# A minibinder against a DUF3617 family protein

The target is a DUF3617 family protein from Duganella, possibly a single domain of it. Its site combines strands with neighboring loops and presents aromatic, aliphatic and charged side chains, along with backbone groups available for hydrogen bonding.

Target sequence: MFYRAIPAALSALLFCSAHAYAAEVVPPQRASGLWKVTPEHSPFSWEICVQADKDRIIEDDVWAGFERECVLESQQKEGAAYRYTAVCDKTTRLSLSMSGDFASAYKIEFSTTYPGLGGKMETQQDTLTGRFAGACPAAIPPGAKQMTRGPLIKSPYGQR

The binder is a helical miniprotein of 80 residues.

Starting sequence: MKKEKKKEIIEALEELKELFKDKKVRSKNFGAKSFLKEYVDELEEELDEEDDDDDDDDDIEENLDMLKEALEFLLKIINQ

Co-folded model of the target and the binder:
Amino acid sequence: MFYRAIPAALSALLFCSAHAYAAEVVPPQRASGLWKVTPEHSPFSWEICVQADKDRIIEDDVWAGFERECVLESQQKEGAAYRYTAVCDKTTRLSLSMSGDFASAYKIEFSTTYPGLGGKMETQQDTLTGRFAGACPAAIPPGAKQMTRGPLIKSPYGQR
Amino acid sequence: MKKEKKKEIIEALEELKELFKDKKVRSKNFGAKSFLKEYVDELEEELDEEDDDDDDDDDIEENLDMLKEALEFLLKIINQ
């Protein structure tokens, strides 16, 4: 008659602890191959040769070219969409949403919010559309980007 | 003439690099605009290769013309 307090309390604590370690949310993975990436509000577009196990779609599509110090705030799946927020370079909040199958097409909608003139917060928005374009040609090795009307950008894979 | 074109390219490159120091420019340059820095870095490397002792004038001038057009295009994009 003296077992009531110990087993119930221990079981409840163990079950509560287990819920804290749910599966990790990670960015979507693009299929290996050539992807044509088109921004909505820029004449720049590019083709990137993706190797799925080395790809970092946020770094390669969104950060590419700038070293950024981004501190993750949150990431989550909301239905079919992946959402990510971070504070980059101490002052700029990046918010993005990714959708699509990442085998034939995807879309990245993002915004940045940062202090402008007089400390008033300003927001910029854009959308990237990715479309699968088949096998990578020899001229575009894994991780490299061929800019439309521009140079071949070297692969970051050996540096990360 | 080649020195004149190269000087124009160096000046455009320096202007772009100064713009990239601006916090507001950096905050605006995500997505397609992020590639402006990679683009400039790759063009700078191509310009350094043009300083080889290679004497093929036609190839050098074509590369400088292409670099100049690319840099002018980038300046238009950034100033929008």
């Amino acid at each position: 008659m003296f077992y009531r307090a110990i087993p119930a309390a221990l079981s409840a604590l163990l079950f509560c602890s287990a819920h804290a370690y749910a599966a990790e949310v990670v960015p979507p993975q693009r299929a290996s191959g050539l992807w044509k990436v088109t921004p909505e509000h820029s004449p720049f577009s590019w083709e990137i040769c993706v190797q799925a196990d080395k790809d970092r779609i946020i770094e390669d599509d969104v950060w590419a070219g700038f070293e950024r110090e981004c501190v993750l705030e949150s990431q989550q799946k909301e239905g079919a969409a992946y959402r990510y927020t971070a504070v980059c370079d101490k002052t700029t909040r990046l918010s993005l949403s990714m959708s699509g199958d990442f085998a034939s097409a995807y879309k990245i909608e993002f915004s940045t919010t940062y202090p402008g003139l007089g400390g008033k917060m300003e927001t910029q928005q854009d959308t990237l559309t990715g479309r699968f374009a088949g096998a990578c040609p020899a001229a575009i090795p894994p991780g490299a980007k061929q800019m439309t009307r521009g140079p071949l950008i070297k692969s970051p894979y050996g540096q990360r | 003439m080649k020195k004149e074109k190269k000087k124009e390219i160096i000046e455009a490159l320096e202007e772009l690099k100064e713009l990239f120091k601006d916090k507001k420019v950096r905050s605006k340059n995500f997505g397609a605009k992020s590639f402006l820095k990679e683009y400039v870095d790759e063009l700078e490397e191509e310009l350094d290769e043009e300083d080889d002792d290679d004497d093929d004038d036609d190839d050098i001038e074509e590369n400088l013309d292409m670099l100049k057009e690319a840099l002018e295009f980038l300046l238009k994009i950034i100033n929008q």

However plausible they seem, the structures and binding effects described here are computed, and none is measured. Each design is made from the current lead and compared with it. The first lead is the starting sequence, which cannot be placed reliably on the target.

## The binder's helices and the loop before helix 3

Design 1 changes S to F at position 27, in helix 2, and G to N at position 31, in the following loop, and is inferior by the score. Neither version has a dependable placement, so contacts cannot explain the decline.

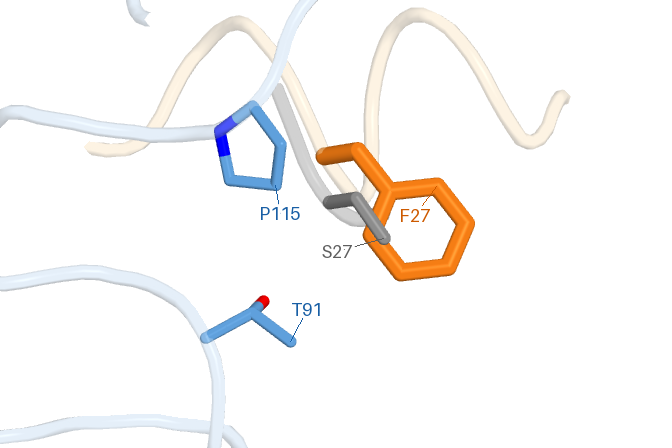
S to F at position 27 near target T91 and P115, with the old binder overlaid on the new pose, the old side chain gray, the new one orange and target residues blue. Each close-up shows one of several predicted models, with close polar atoms joined by dashes; the text counts only contacts that most of the models share.

Design 2, L to I at position 43 in helix 3, is about level with the current lead. The mutation moves a branch within a hydrophobic side chain, and the binding arrangement remains uncertain. Leucine stays.

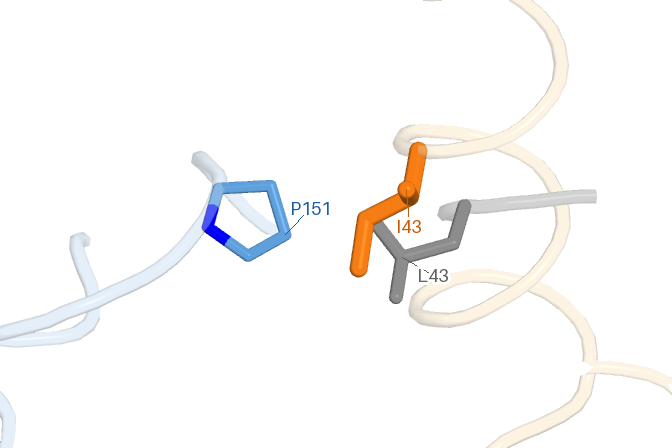
L to I at position 43, with target P151.

With K to F at position 23 in helix 2, design 3 is disfavored by the calculation. An aromatic ring replaces a flexible, charged side chain, but there is no trustworthy complex from which to read a cause.

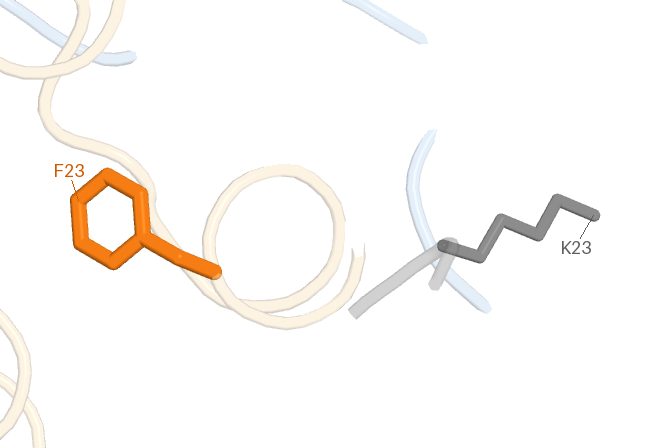
K to F at position 23, with the old binder overlaid on the new pose and no target residue close enough to draw.

Design 4 pairs F to L at position 20 in helix 1 with I to F at position 77 in helix 4, and the score hardly moves. These hydrophobic exchanges leave the placement unresolved, and neither is kept.

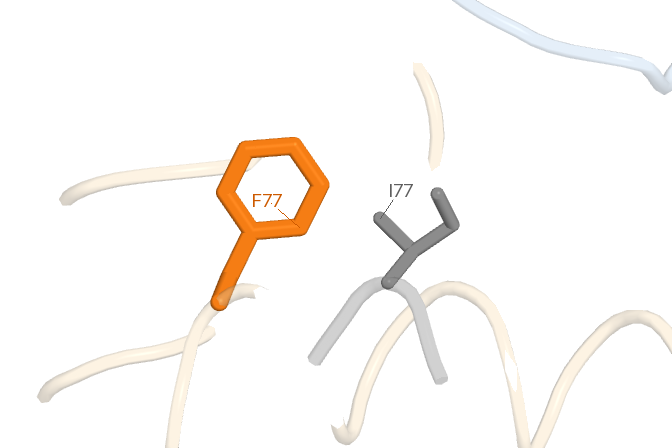
I to F at position 77, with the old binder overlaid on the new pose and no target residue within drawing range.

Design 5 combines E to H at position 46 in helix 3 with M to I at position 66 in helix 4, and is superior by the score. Contacts can now be read: binder I66 rests against target R149, while binder H46 has no consistent partner. Isoleucine may suit the aliphatic stretch of the arginine, although removing a negative charge from an acidic binder could also matter. Both mutations enter the current lead, their contributions unseparated.

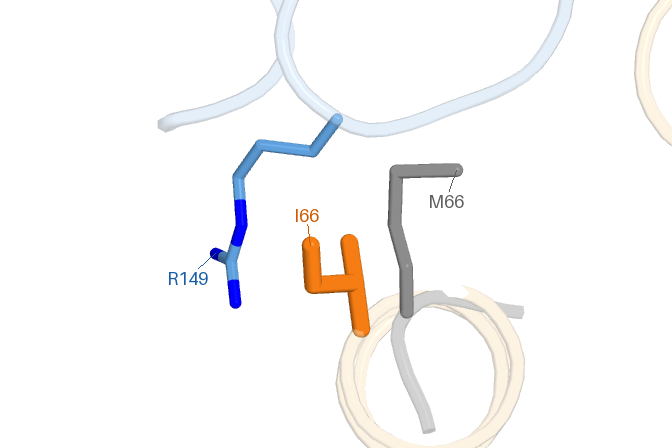
M to I at position 66 beside target R149, with the old binder overlaid on the new pose.

## Helix 3 and the target's aromatic surface

Design 6 changes G to A at position 31 in the loop and E to Q at position 38 in helix 3, and roughly ties with the current lead. Binder G31 makes a backbone-to-backbone hydrogen bond with target V62, whereas alanine lies against target F110 and L128. At position 38, the salt bridge to target K145 becomes a hydrogen bond. Elsewhere, binder F35 reaches target I153 and binder R26 loses its backbone hydrogen bond to target R68. Gains and losses may cancel, and neither mutation is retained.

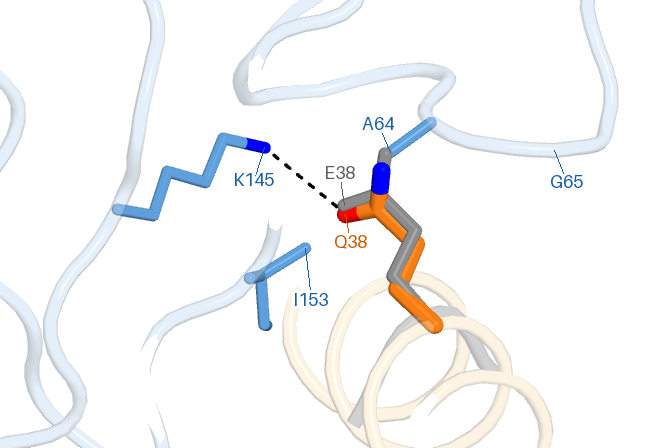
E to Q at position 38, with target A64, G65, K145 and I153.

F to V at position 35 in helix 3 gives design 7, which is strongly favored by the calculation. The phenylalanine only grazes target A64, but valine nestles against target W46 and M147. Binder S34 also gains contact with target W63, and binder K37 forms a hydrogen bond to the backbone of target G65. The smaller side chain probably lets the helix seat better, bringing its neighbors into play. This becomes the current lead.

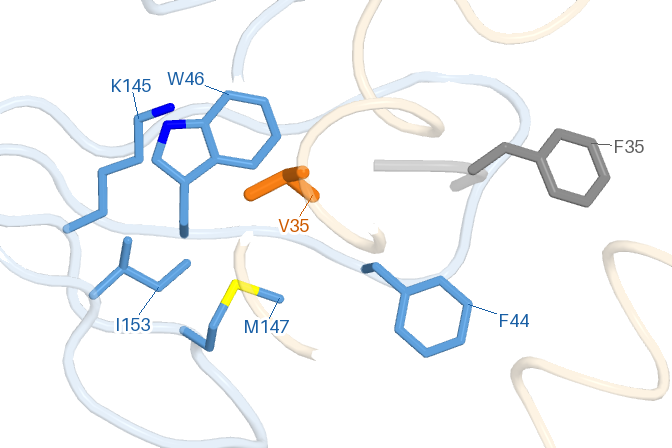
F to V at position 35 among target F44, W46, K145, M147 and I153, with the old binder overlaid on the new pose.

Design 8, K to F at position 33 in helix 3, leaves the score essentially unchanged. Lysine brushes target F66 and D126, and phenylalanine brushes target F66 and Q124. The ring apparently finds little surface to bury, and it is not adopted.

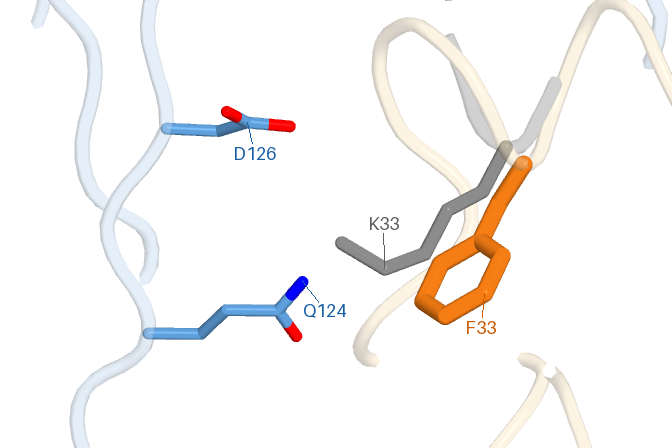
K to F at position 33, with target Q124 and D126.

Design 9 carries F to R at position 30 in the loop and E to L at position 69 in helix 4, and is far inferior by the score. In the current lead, binder F30 sits among target V62, W63, R68, C88, L94, F110 and T112, while binder E69 touches target F44 and forms a salt bridge with target R149. The variant can no longer be positioned with confidence. A charge in a mostly hydrophobic pocket and the loss of an ion pair are both plausible causes, and this design cannot distinguish them.

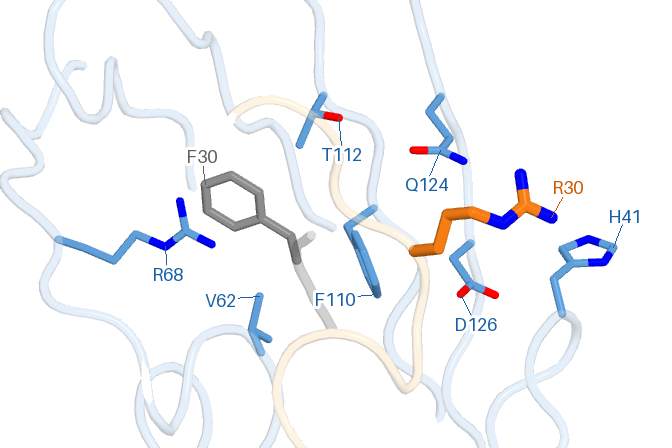
F to R at position 30, with the variant overlaid on the earlier pose among target H41, V62, R68, F110, T112, Q124 and D126.

## Along the target's loops

In design 10, S to W at position 34 in helix 3 is disfavored by the calculation. Serine hydrogen bonds to the backbone of target V62 and fits against target W63 and A64. Tryptophan spreads across target W63 through F66 but lacks that bond. Bonds from binder R26 and K37 to the backbones of target E67 and G65, respectively, also disappear. Broader contact seems a poor exchange for these directional interactions.

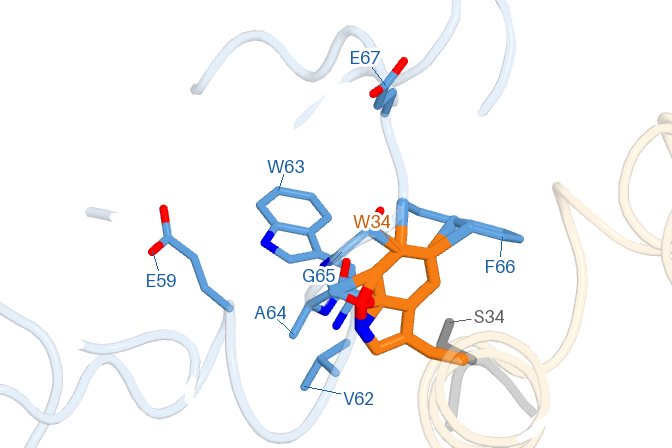
S to W at position 34, with target E59 and V62 through E67.

Design 11 changes N to V at position 63 in helix 4 and is inferior by the score. Asparagine skims target G150 and P151, whereas valine makes no lasting contact, and binder S34 loses its packing against target W63. So marginal a contact explains little, and valine's low helix propensity may contribute.

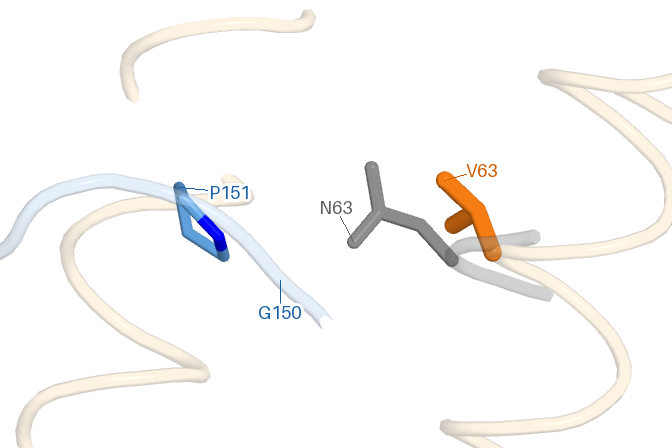
N to V at position 63, with target G150 and P151.

Design 12 joins N to T at position 29 in the loop with A to I at position 70 in helix 4, and is disfavored by the calculation. Binder N29 contacts target F66 and makes a backbone hydrogen bond to target R68, while threonine scarcely reaches target D126. Either residue at position 70 meets target F44. Helix 2 changes partners: binder K23 and S27 gain bonds to target T91 and T112, but binder R26 and S27 lose those to target E67, R68 and T92. This rearrangement may be the cost, though neither mutation is isolated.

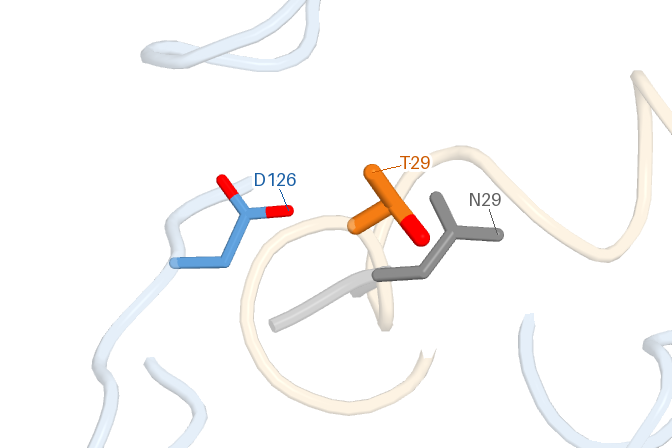
N to T at position 29 near target D126, with the old binder overlaid on the new pose.

Design 13, E to F at position 38 in helix 3, is inferior by the score, and by a wide margin. Both side chains lie against target A64, G65 and I153, but phenylalanine cannot form the salt bridge with target K145. Binder K37 also loses its bond to the target G65 backbone. With the packing partners unchanged, the missing polar interactions are the likely cause.

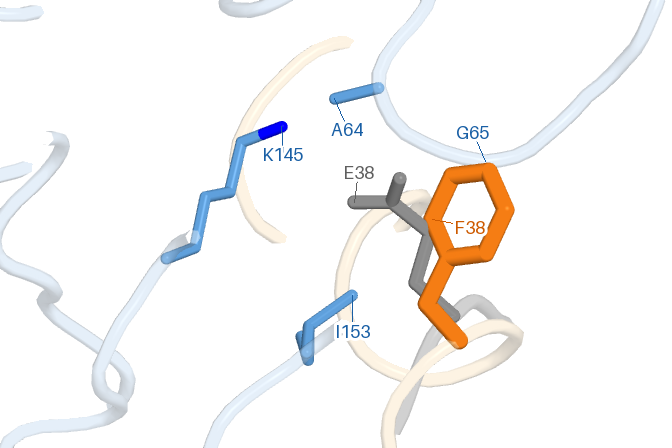
E to F at position 38, with target A64, G65, K145 and I153.

S to M at position 34 makes design 14, which is strongly disfavored by the calculation. Methionine touches target W63 and F66 but gives up serine's bond to target V62. Binder K37 lets go of target G65, and binder F20 parts from target F66. Size alone cannot account for this, since the larger tryptophan costs less, but both replacements disrupt hydrogen bonding to the target backbone.

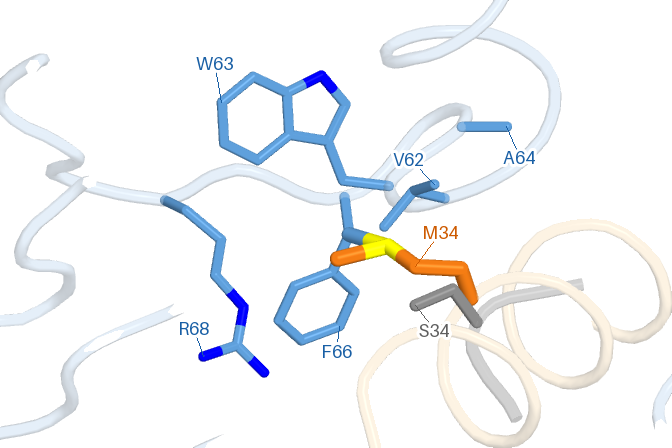
S to M at position 34, with target V62, W63, A64, F66 and R68.

Design 15 combines G to F at position 31 with E to Q at position 38 and is inferior by the score. The ring contacts target V62, F110 and L128 in place of glycine's backbone bond, and glutamine again hydrogen bonds to target K145. Binder F20 loses target F66, and binder R26 loses its bonds to target E67 and R68. Because the same glutamine is tolerated alongside alanine in design 6, crowding at position 31 is the likelier cause, although that comparison involves an earlier lead.

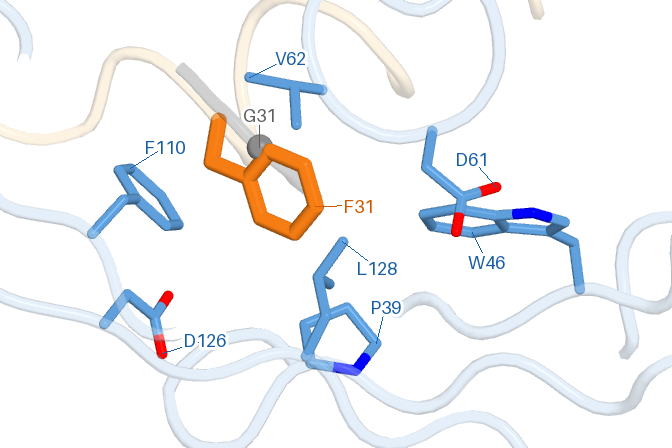
G to F at position 31, with target P39, W46, D61, V62, F110, D126 and L128.

With S to A at position 34 and I to E at position 66, design 16 is disfavored by the calculation. Alanine fits against target W63, A64 and F66 but has no hydroxyl for target V62. Glutamate, despite its complementary charge, makes only glancing contact with target R149. Binder V35 gains contact with target K145 and binder Y39 bonds to the target R149 backbone, while binder K37 and E69 lose packing on target G65 and F44. Either mutation could be responsible.

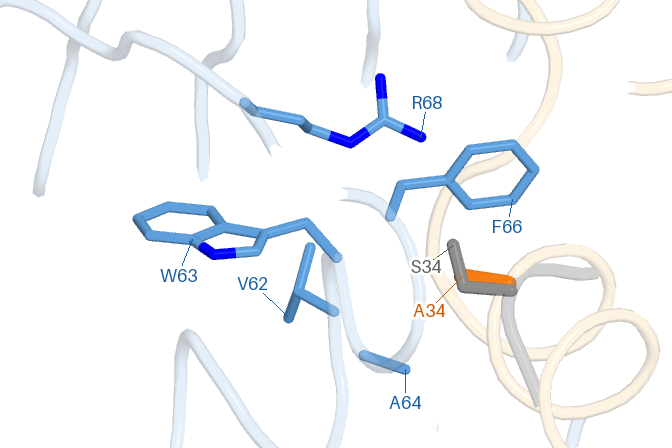
S to A at position 34, with target V62, W63, A64, F66 and R68.

## From helix 1 to the start of helix 3

Design 17 changes F to L at position 20 in helix 1 and A to S at position 32 in helix 3, and is inferior by the score. Leucine keeps the contact with target F66, and serine trades alanine's packing on target P39 for a hydrogen bond to target S42. The loss of an aromatic pairing or the cost of burying a hydroxyl might explain the result, but the contacts do not settle it.

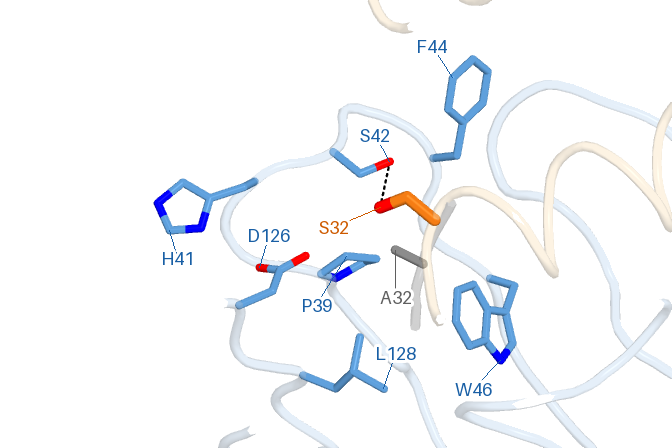
A to S at position 32, with target P39, H41, S42, F44, W46, D126 and L128.

Design 18 changes K to P at position 23 in helix 2 and is superior by the score. Neither residue holds a steady contact with the target, although binder E38 gains packing against target K145. Proline restricts the backbone and often suits the beginning of a helix, so it may help organize this segment in a way that the earlier phenylalanine cannot. The contacts alone do not establish this. The mutation is kept.

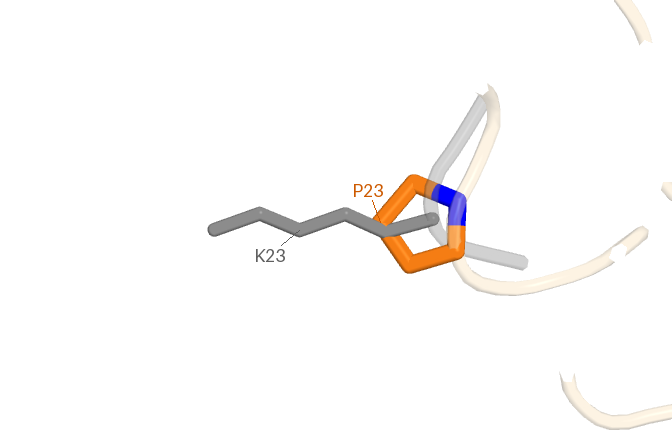
K to P at position 23, with no target residue close enough to draw.

## The interface as a whole

Design 18 is the best overall. It carries K to P at position 23, F to V at position 35, E to H at position 46 and M to I at position 66. It is far superior to the start by the score, and its interface is predicted with moderate confidence.

Final sequence: MKKEKKKEIIEALEELKELFKDPKVRSKNFGAKSVLKEYVDELEEHLDEEDDDDDDDDDIEENLDILKEALEFLLKIINQ

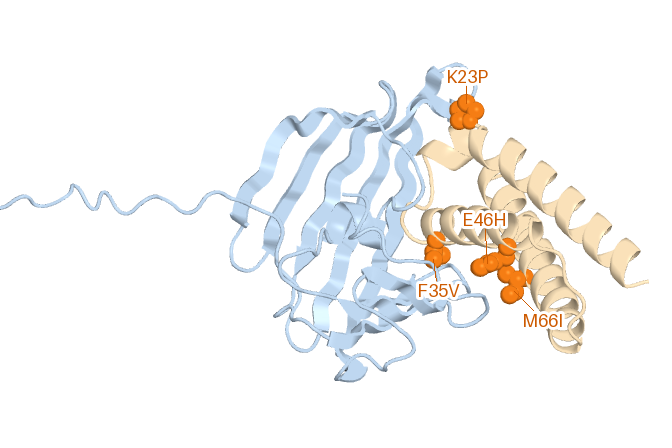
The final complex, with the target pale blue, the binder pale orange and side chains that differ from the start shown as orange spheres.

The predictions favor hydrophobic side chains sized to their surroundings. Binder F30 occupies the pocket around target V62, W63, L94 and F110, and a compact valine at position 35 meets target W46. Around them, binder F20 lies against target F66, binder L36 and F73 against target F44, and binder I66 against target R149, although their individual contributions are not established.

They also favor well-placed polar groups. The clearest cases are a small hydroxyl side chain at binder position 34, directed at the target V62 backbone, and glutamate at position 38, paired with target K145. The modelled network extends through binder R26 and K37, which bond to the backbone of the target's loop, and binder E69, which pairs with target R149. Away from direct contact, proline is preferred at position 23.

The calculations argue against bulky residues at binder positions 34 and 35, phenylalanine at 23 or 38, and valine at 63. Paired mutations suggest, less firmly, keeping position 31 small, position 30 uncharged and position 69 acidic. On this target, predicted binding tends to suffer when extra packing comes at the expense of hydrogen bonds to the backbone.